# Design review: a minibinder for a staphylococcal cation transporter

The target was a cation transporter from Staphylococcus, possibly a single domain of it.

Target sequence: MKEETYQISGMHCAACATRIERVLNREAAIEEATVNLVMEKATVKYNPKQIDRAAIFEKISNIGFEAHEIEKDNHISKREHQELKNNEINFCCQRC

Starting 90-residue minibinder: SNFLDDLKDEFKDEFKDYFKDYMKNPKAKKLIEDHLDLFMRQMDKSYDVLMKELKKSKSEKEAEKEIRKKFEKALDKEMASTEKDIKALL

Folding the sequences together gives this model.
Amino acid sequence: MKEETYQISGMHCAACATRIERVLNREAAIEEATVNLVMEKATVKYNPKQIDRAAIFEKISNIGFEAHEIEKDNHISKREHQELKNNEINFCCQRC
Amino acid sequence: SNFLDDLKDEFKDEFKDYFKDYMKNPKAKKLIEDHLDLFMRQMDKSYDVLMKELKKSKSEKEAEKEIRKKFEKALDKEMASTEKDIKALL
């Protein structure tokens, strides 16, 4: 099993976090997914022989959020995109 | 009760008071309660991780102050989201 933590953008309410958790946790290859709304992070335990990081990110993208590997400086545009998206209406709240 | 439990009670009261005039509508009431329940569960899930991380460089009391600030900001967003959903419902 491999355990990784990802930065998640687009989470604006608790329902967002719950939806991401549910989508990930129903995958047989994922042992456990935990989403922290306040820290905007997801921690995922998965079997790397059955699923890879790219597939996990695709599942998150398919439900309207975006996952990134945690990198020190690359994030700036993603965090500011989150703030700039005030006008976009967060996807979670409109779809939940 | 501990710090987290006290903070959750405070936030429950604040959340319900903010939406009190909508609570007469059964559909709005359920939506408000669902948002609050999910938020309370997020507080439960986030607390230990935040406390462990903050205590690496801060005292427990300093960590509690930072956690309150983070949860207050998250609650403001949750209340704004709930209000949008109520308006879309009604």

The site comprised the target's His12–Cys13 loop, the helix following it, and a strand and loop running from Thr34 to Lys41. The binder faced it with helices 2 and 3.

All structures and outcomes here were model predictions, untested by experiment. Each variant was built on, and compared with, the best design so far, called the parent sequence. All substitutions were in the binder.

## p.Val49Glu and p.Phe71Tyr

This pair was predicted to improve binding. On helix 2, Glu49 kept valine's packing against target Met39 and added a salt bridge to target Lys41. On helix 3, Tyr71 lay against target Val38, as phenylalanine had. The new charge pair was the likelier source of the gain, though neither substitution was tried alone. Both entered the parent sequence.

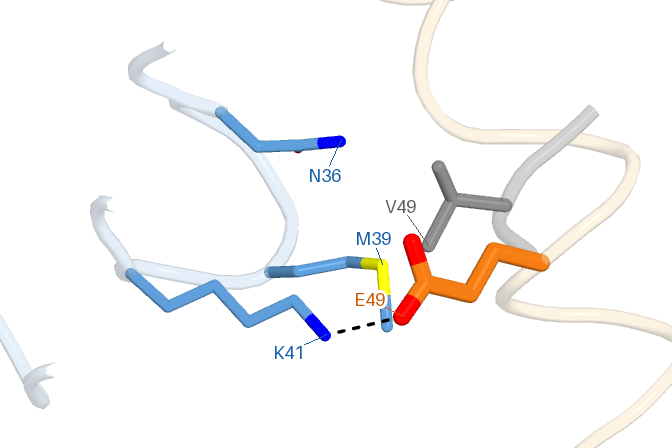
The p.Val49Glu substitution is shown with the old side chain in gray, the new one in orange, and target Asn36, Met39 and Lys41 in blue. Each close-up shows one of several predicted models, with close polar atoms joined by dashes; the text counts only contacts that most of the models share.

## p.Lys73His and p.Ser81Trp

Predicted binding was essentially unchanged. Position 73 had no stable target contact with either residue. Further along helix 3, Ser81 had touched target Cys93, whereas the larger tryptophan reached target His12, Cys13 and Cys92. Binder Gln42 also gained a hydrogen bond to the target's Val35 backbone. The added contacts brought no net benefit, and the parent sequence was retained.

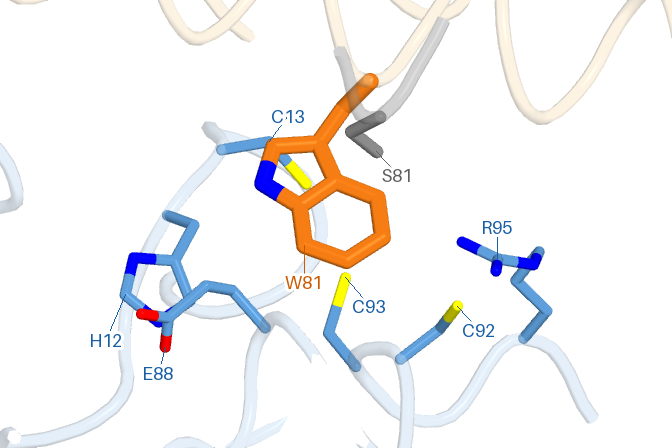
The p.Ser81Trp substitution is shown near target His12, Cys13, Cys92 and Cys93.

## p.Glu78Arg and p.Ser81Glu

This variant was expected to reduce affinity sharply and was discarded. In the parent sequence, Glu78 on helix 3 packed against target Cys13 and hydrogen-bonded to the backbone of target Ala14. A carboxylate can accept a bond from a backbone NH, which arginine's side chain cannot. That loss may explain why the binder could not be placed reliably, although the new charge at 81 could also have contributed.

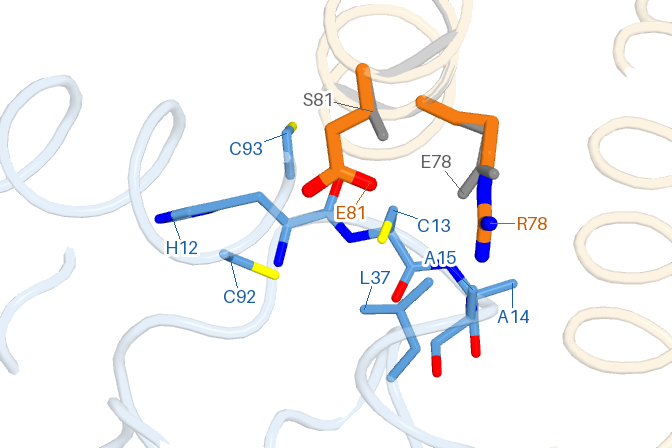
The p.Glu78Arg and p.Ser81Glu variant is overlaid on the parent pose near target Cys13, Ala14 and Cys93.

## p.Lys45Glu and p.Lys77Ala

The pair was predicted to bind far worse, with no dependable pose, and was dropped. Lys45 on helix 2 had formed a salt bridge with target Glu21 and a hydrogen bond to the target's Val35 backbone. Glutamate there would probably be repelled by Glu21. Meanwhile, alanine at 77 removed most of a helix 3 side chain that had rested on target His12.

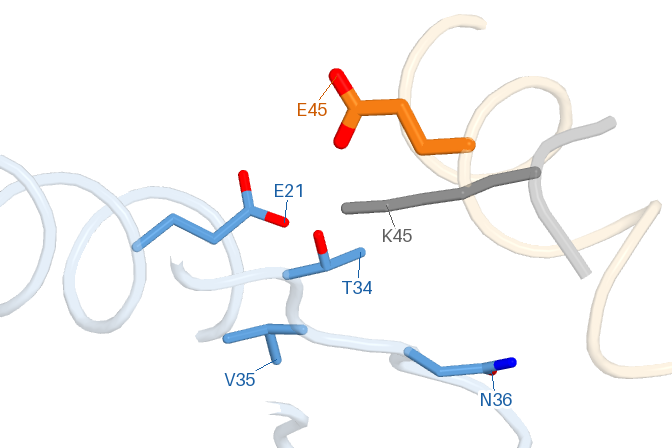
The p.Lys45Glu substitution is shown with target Glu21, Thr34, Val35 and Asn36.

## p.Gln42Phe and p.Glu78Asp

These substitutions were far inferior by the score and were not kept. Gln42 on helix 2 had packed against target Ala14 and Leu37 and hydrogen-bonded to the latter's backbone, a bond phenylalanine's ring cannot make. Aspartate preserved the charge at 78 but, being one carbon shorter, may have fallen short of target Ala14. Either could account for the uncertain placement.

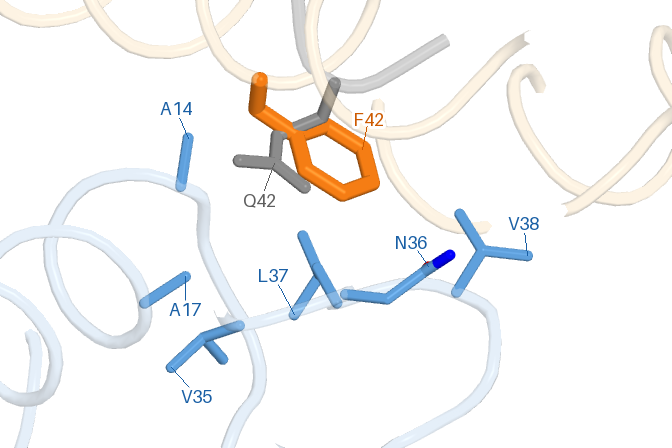
The p.Gln42Phe substitution is shown among target Ala14, Val35 and Leu37.

## p.Lys77Ala and p.Glu78Arg

This combination was predicted to impair binding severely. It replaced neighboring residues that had engaged target His12, Cys13 and Ala14, and no credible complex emerged. Both substitutions had appeared in earlier poor variants, so their effects could not be separated. The parent sequence stood.

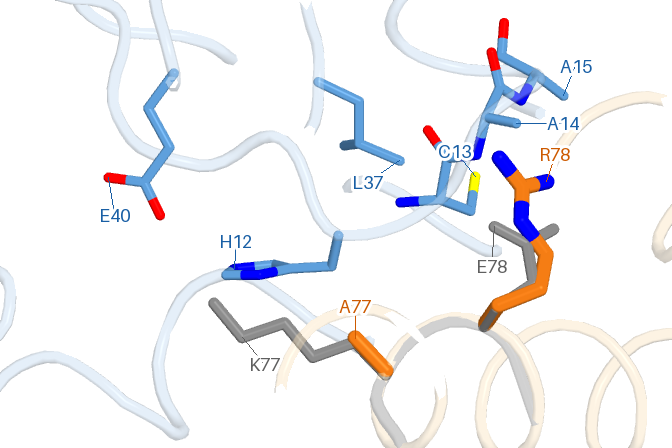
The p.Lys77Ala and p.Glu78Arg variant is superimposed on the parent pose beside target His12, Cys13 and Ala14.

## p.Phe39Tyr, p.Leu50Met, p.Glu78Lys and p.Asp85Arg

Expected affinity fell steeply, and the set was rejected. Phe39 had packed on target Leu37, while Leu50 only grazed target Val38 and Met39, and Asp85 target Cys93 and Cys96. The two helix 2 substitutions were conservative, making the charge reversals on helix 3 likelier causes of the unresolved pose, especially at 78.

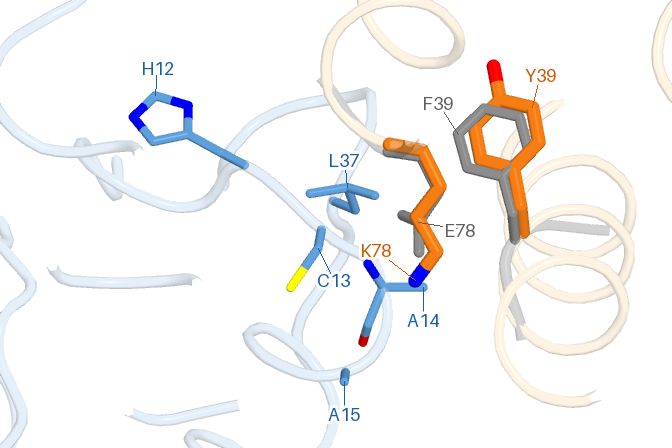
The p.Glu78Lys and p.Phe39Tyr substitutions are laid onto the parent pose near target Cys13, Ala14 and Leu37.

## p.Ser46Ile and p.Ser81Gly

This variant was predicted to bind much worse and was set aside. Ser46 on helix 2 had sat against target Met39, where branched isoleucine may have been too bulky. Glycine removed the side chain that had touched target Cys93 and could have loosened helix 3. Without a trustworthy pose, both explanations remained tentative.

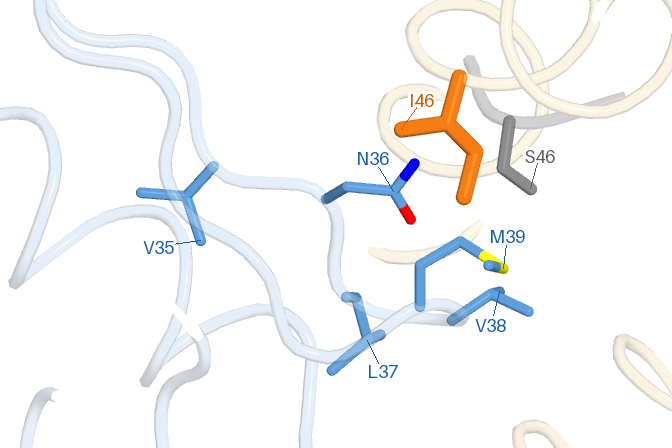
The p.Ser46Ile substitution is shown beside target Asn36, Val38 and Met39.

## p.Lys77Ala, p.Glu78Trp, p.Lys84Pro and p.Asp85Glu

The four together were greatly inferior by the score, gave no reliable placement and were abandoned. Besides replacing the residues that met target His12 through Ala14, they put proline at 84, where lysine had packed on target Cys93 and Gln94. Proline tends to break helices, so helix 3 itself may have suffered.

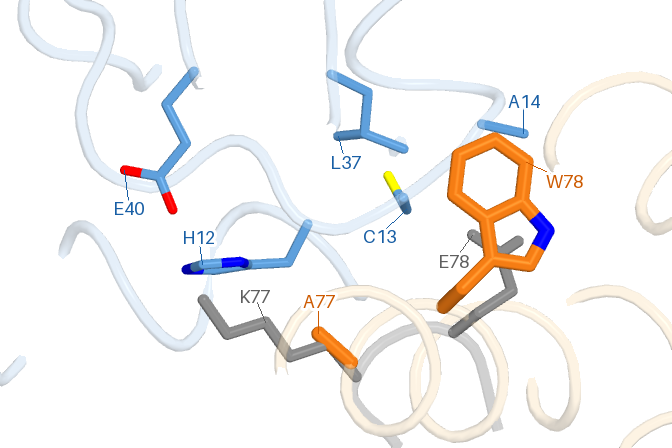
The p.Glu78Trp and p.Lys77Ala substitutions are shown with target His12, Cys13 and Ala14.

## p.Leu38Ile, p.Glu49Ile, p.Tyr71Trp and p.Glu78Leu

A large predicted loss of affinity ruled this set out. Hydrophobic side chains at 49 and 78 could supply neither the salt bridge to target Lys41 nor the hydrogen bond to target Ala14. The other two substitutions reshaped residues that had packed on target Ala15 and Val38. The pose was too uncertain to show which mattered most.

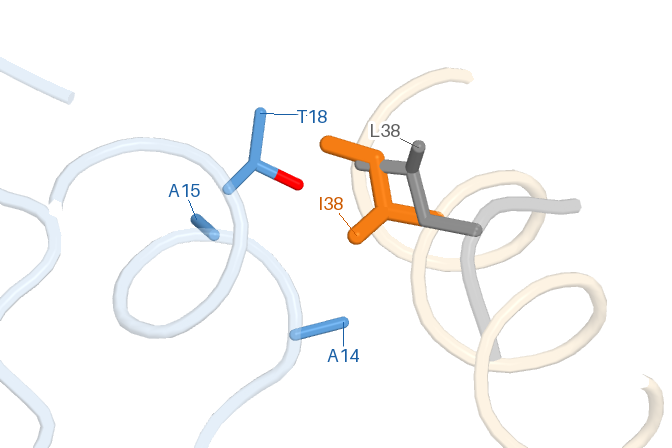
The p.Leu38Ile substitution is shown near target Ala14, Ala15 and Thr18.

## p.Glu49Val and p.Glu78Asn

This pair was predicted to impair binding heavily and was not adopted. Valine gave up the bridge to target Lys41, but the starting design had bound in the model with Val49. The absence of a convincing pose therefore pointed toward Asn78, which is neutral and shorter than the glutamate that had reached target Ala14.

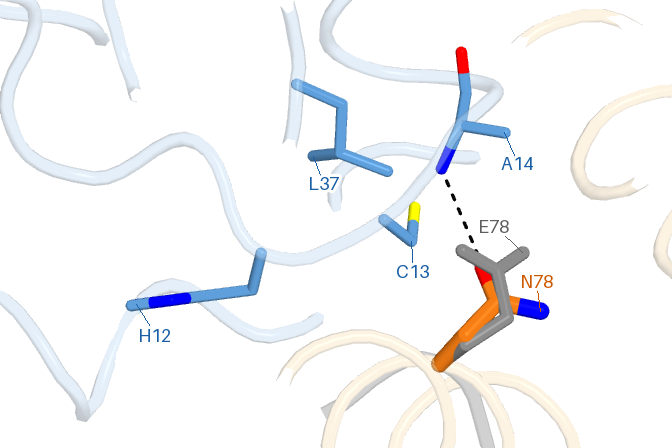
The p.Glu78Asn substitution is shown beside target His12, Cys13, Ala14 and Leu37.

## p.Leu38Val and p.Ser81Met

The variant was predicted to bind worse. On helix 2, the shorter Val38 touched target Ala14 rather than Ala15, while Met81 met target Cys13 rather than Cys93. Binder Glu53 gained packing on target Met39, but binder Lys45 lost its hydrogen bond to target Val35. These shifts suggested a less favorable seating, and the parent sequence was kept.

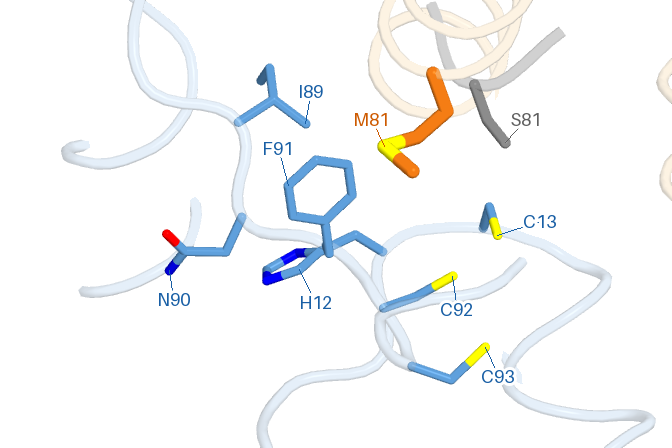
The p.Ser81Met substitution is shown with target His12, Cys13, Cys92 and Cys93.

## p.Lys16Leu, p.Lys30Ala, p.Lys45Leu and p.Ile86Ala

This set was expected to enhance affinity and became the parent sequence. Only position 45 had steady target contacts. Leucine there surrendered lysine's salt bridge and hydrogen bond, merely brushing target Val35 and Asn36. However, binder Arg41 took over the bridge to target Glu21, and binder Gln42 bonded to the target's Val35 backbone. Lysine was thus dispensable in this setting, apparently because its neighbors compensated. The other three substitutions may have helped indirectly through the binder's fold.

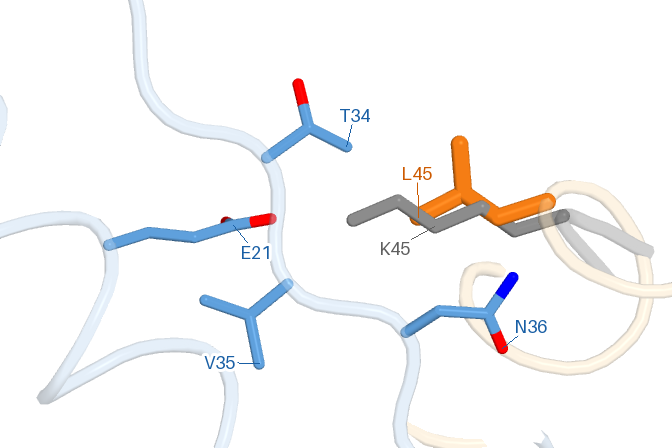
The p.Lys45Leu substitution is shown with target Glu21, Thr34, Val35 and Asn36.

## p.Phe39Val and p.Lys77Tyr

This pair was about level with the parent sequence by the score and was not carried forward. Binder Val39 lost phenylalanine's packing on target Leu37 and only skimmed target Ala14. Tyr77 preserved the contact with target His12, suggesting that it needed no positive charge. New packing by binder Leu38 on target Thr18 and binder Lys70 on target Val38 may have offset any loss.

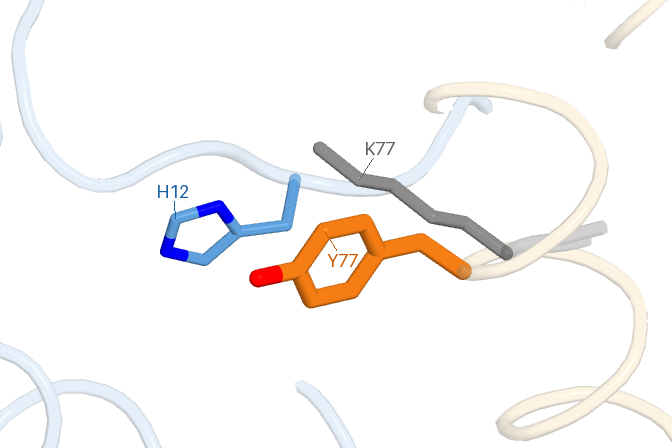
The p.Lys77Tyr substitution is shown next to target His12.

## p.Asp34Glu and p.Ala74Leu

These substitutions were predicted to improve binding, and both joined the parent sequence. On helix 2, Asp34 had made no lasting contact, but the longer glutamate formed a salt bridge with target Arg22. On helix 3, leucine packed against target Val38, which alanine had hardly reached. Binder Ser46 and Lys70 also closed on that valine and binder Leu38 met target Thr18, while binder Phe39 left target Leu37. Extra reach plausibly helped at both positions, though neither was isolated.

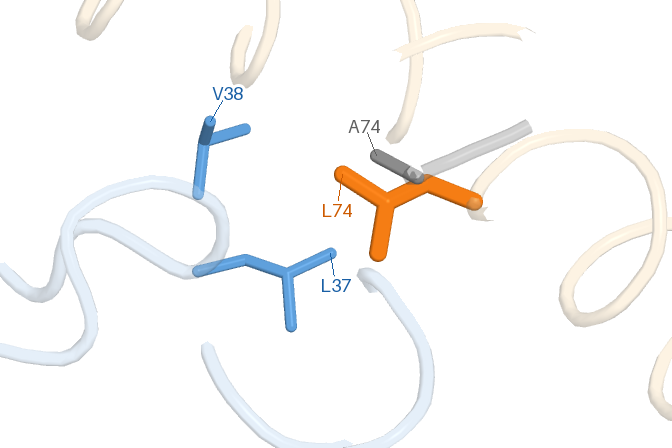
The p.Ala74Leu substitution is shown beside target Leu37 and Val38.

## p.Leu45Phe, p.Ser46Arg, p.Glu49Phe and p.Glu78Leu

This variant was expected to reduce affinity drastically and was discarded. In the parent sequence, Leu45 now packed on target Thr34, with a backbone hydrogen bond to target Asn36, and Ser46 sat against target Val38. Larger residues probably crowded this stretch, while both glutamates' polar contacts were sacrificed. No well-defined complex remained.

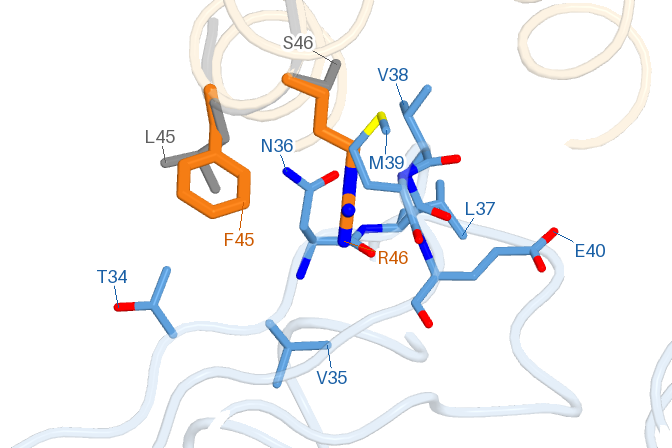
The p.Ser46Arg and p.Leu45Phe substitutions are overlaid on the parent pose along target Thr34 to Glu40.

## The resulting design and the target's preferences

The best design combined p.Lys16Leu, p.Lys30Ala, p.Asp34Glu, p.Lys45Leu, p.Val49Glu, p.Phe71Tyr, p.Ala74Leu and p.Ile86Ala. It was predicted to bind far better than the starting design, with a confidently modeled interface.

Best sequence: SNFLDDLKDEFKDEFLDYFKDYMKNPKAKALIEEHLDLFMRQMDLSYDELMKELKKSKSEKEAEKEIRKKYEKLLDKEMASTEKDAKALL

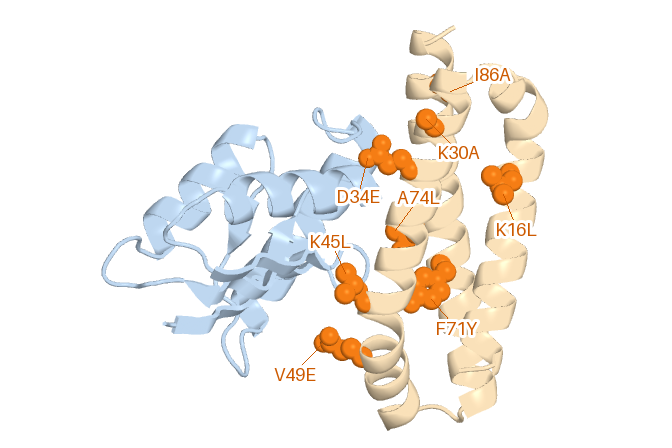
The whole complex is shown with the target in pale blue, the binder in pale orange, and side chains differing from the start as orange spheres.

The predictions favored a hydrophobic center on target Val38 and Met39, covered by binder Tyr71, Leu74 and Leu50, with small Ser46 alongside. Binder Leu38 and Leu45 added packing on target Thr18 and Thr34. Around these, they favored long, complementary charged side chains: binder Glu34, Arg41 and Glu49 opposite target Arg22, Glu21 and Lys41, respectively.

They also favored keeping binder Gln42 and Glu78, which hydrogen-bonded to the target backbone. Every variant replacing Glu78 fared far worse in the model, although each carried other substitutions. With the same caveat, the predictions argued against bulk at binder position 46, an acid at 45, alanine at 77, and glycine or proline within helix 3.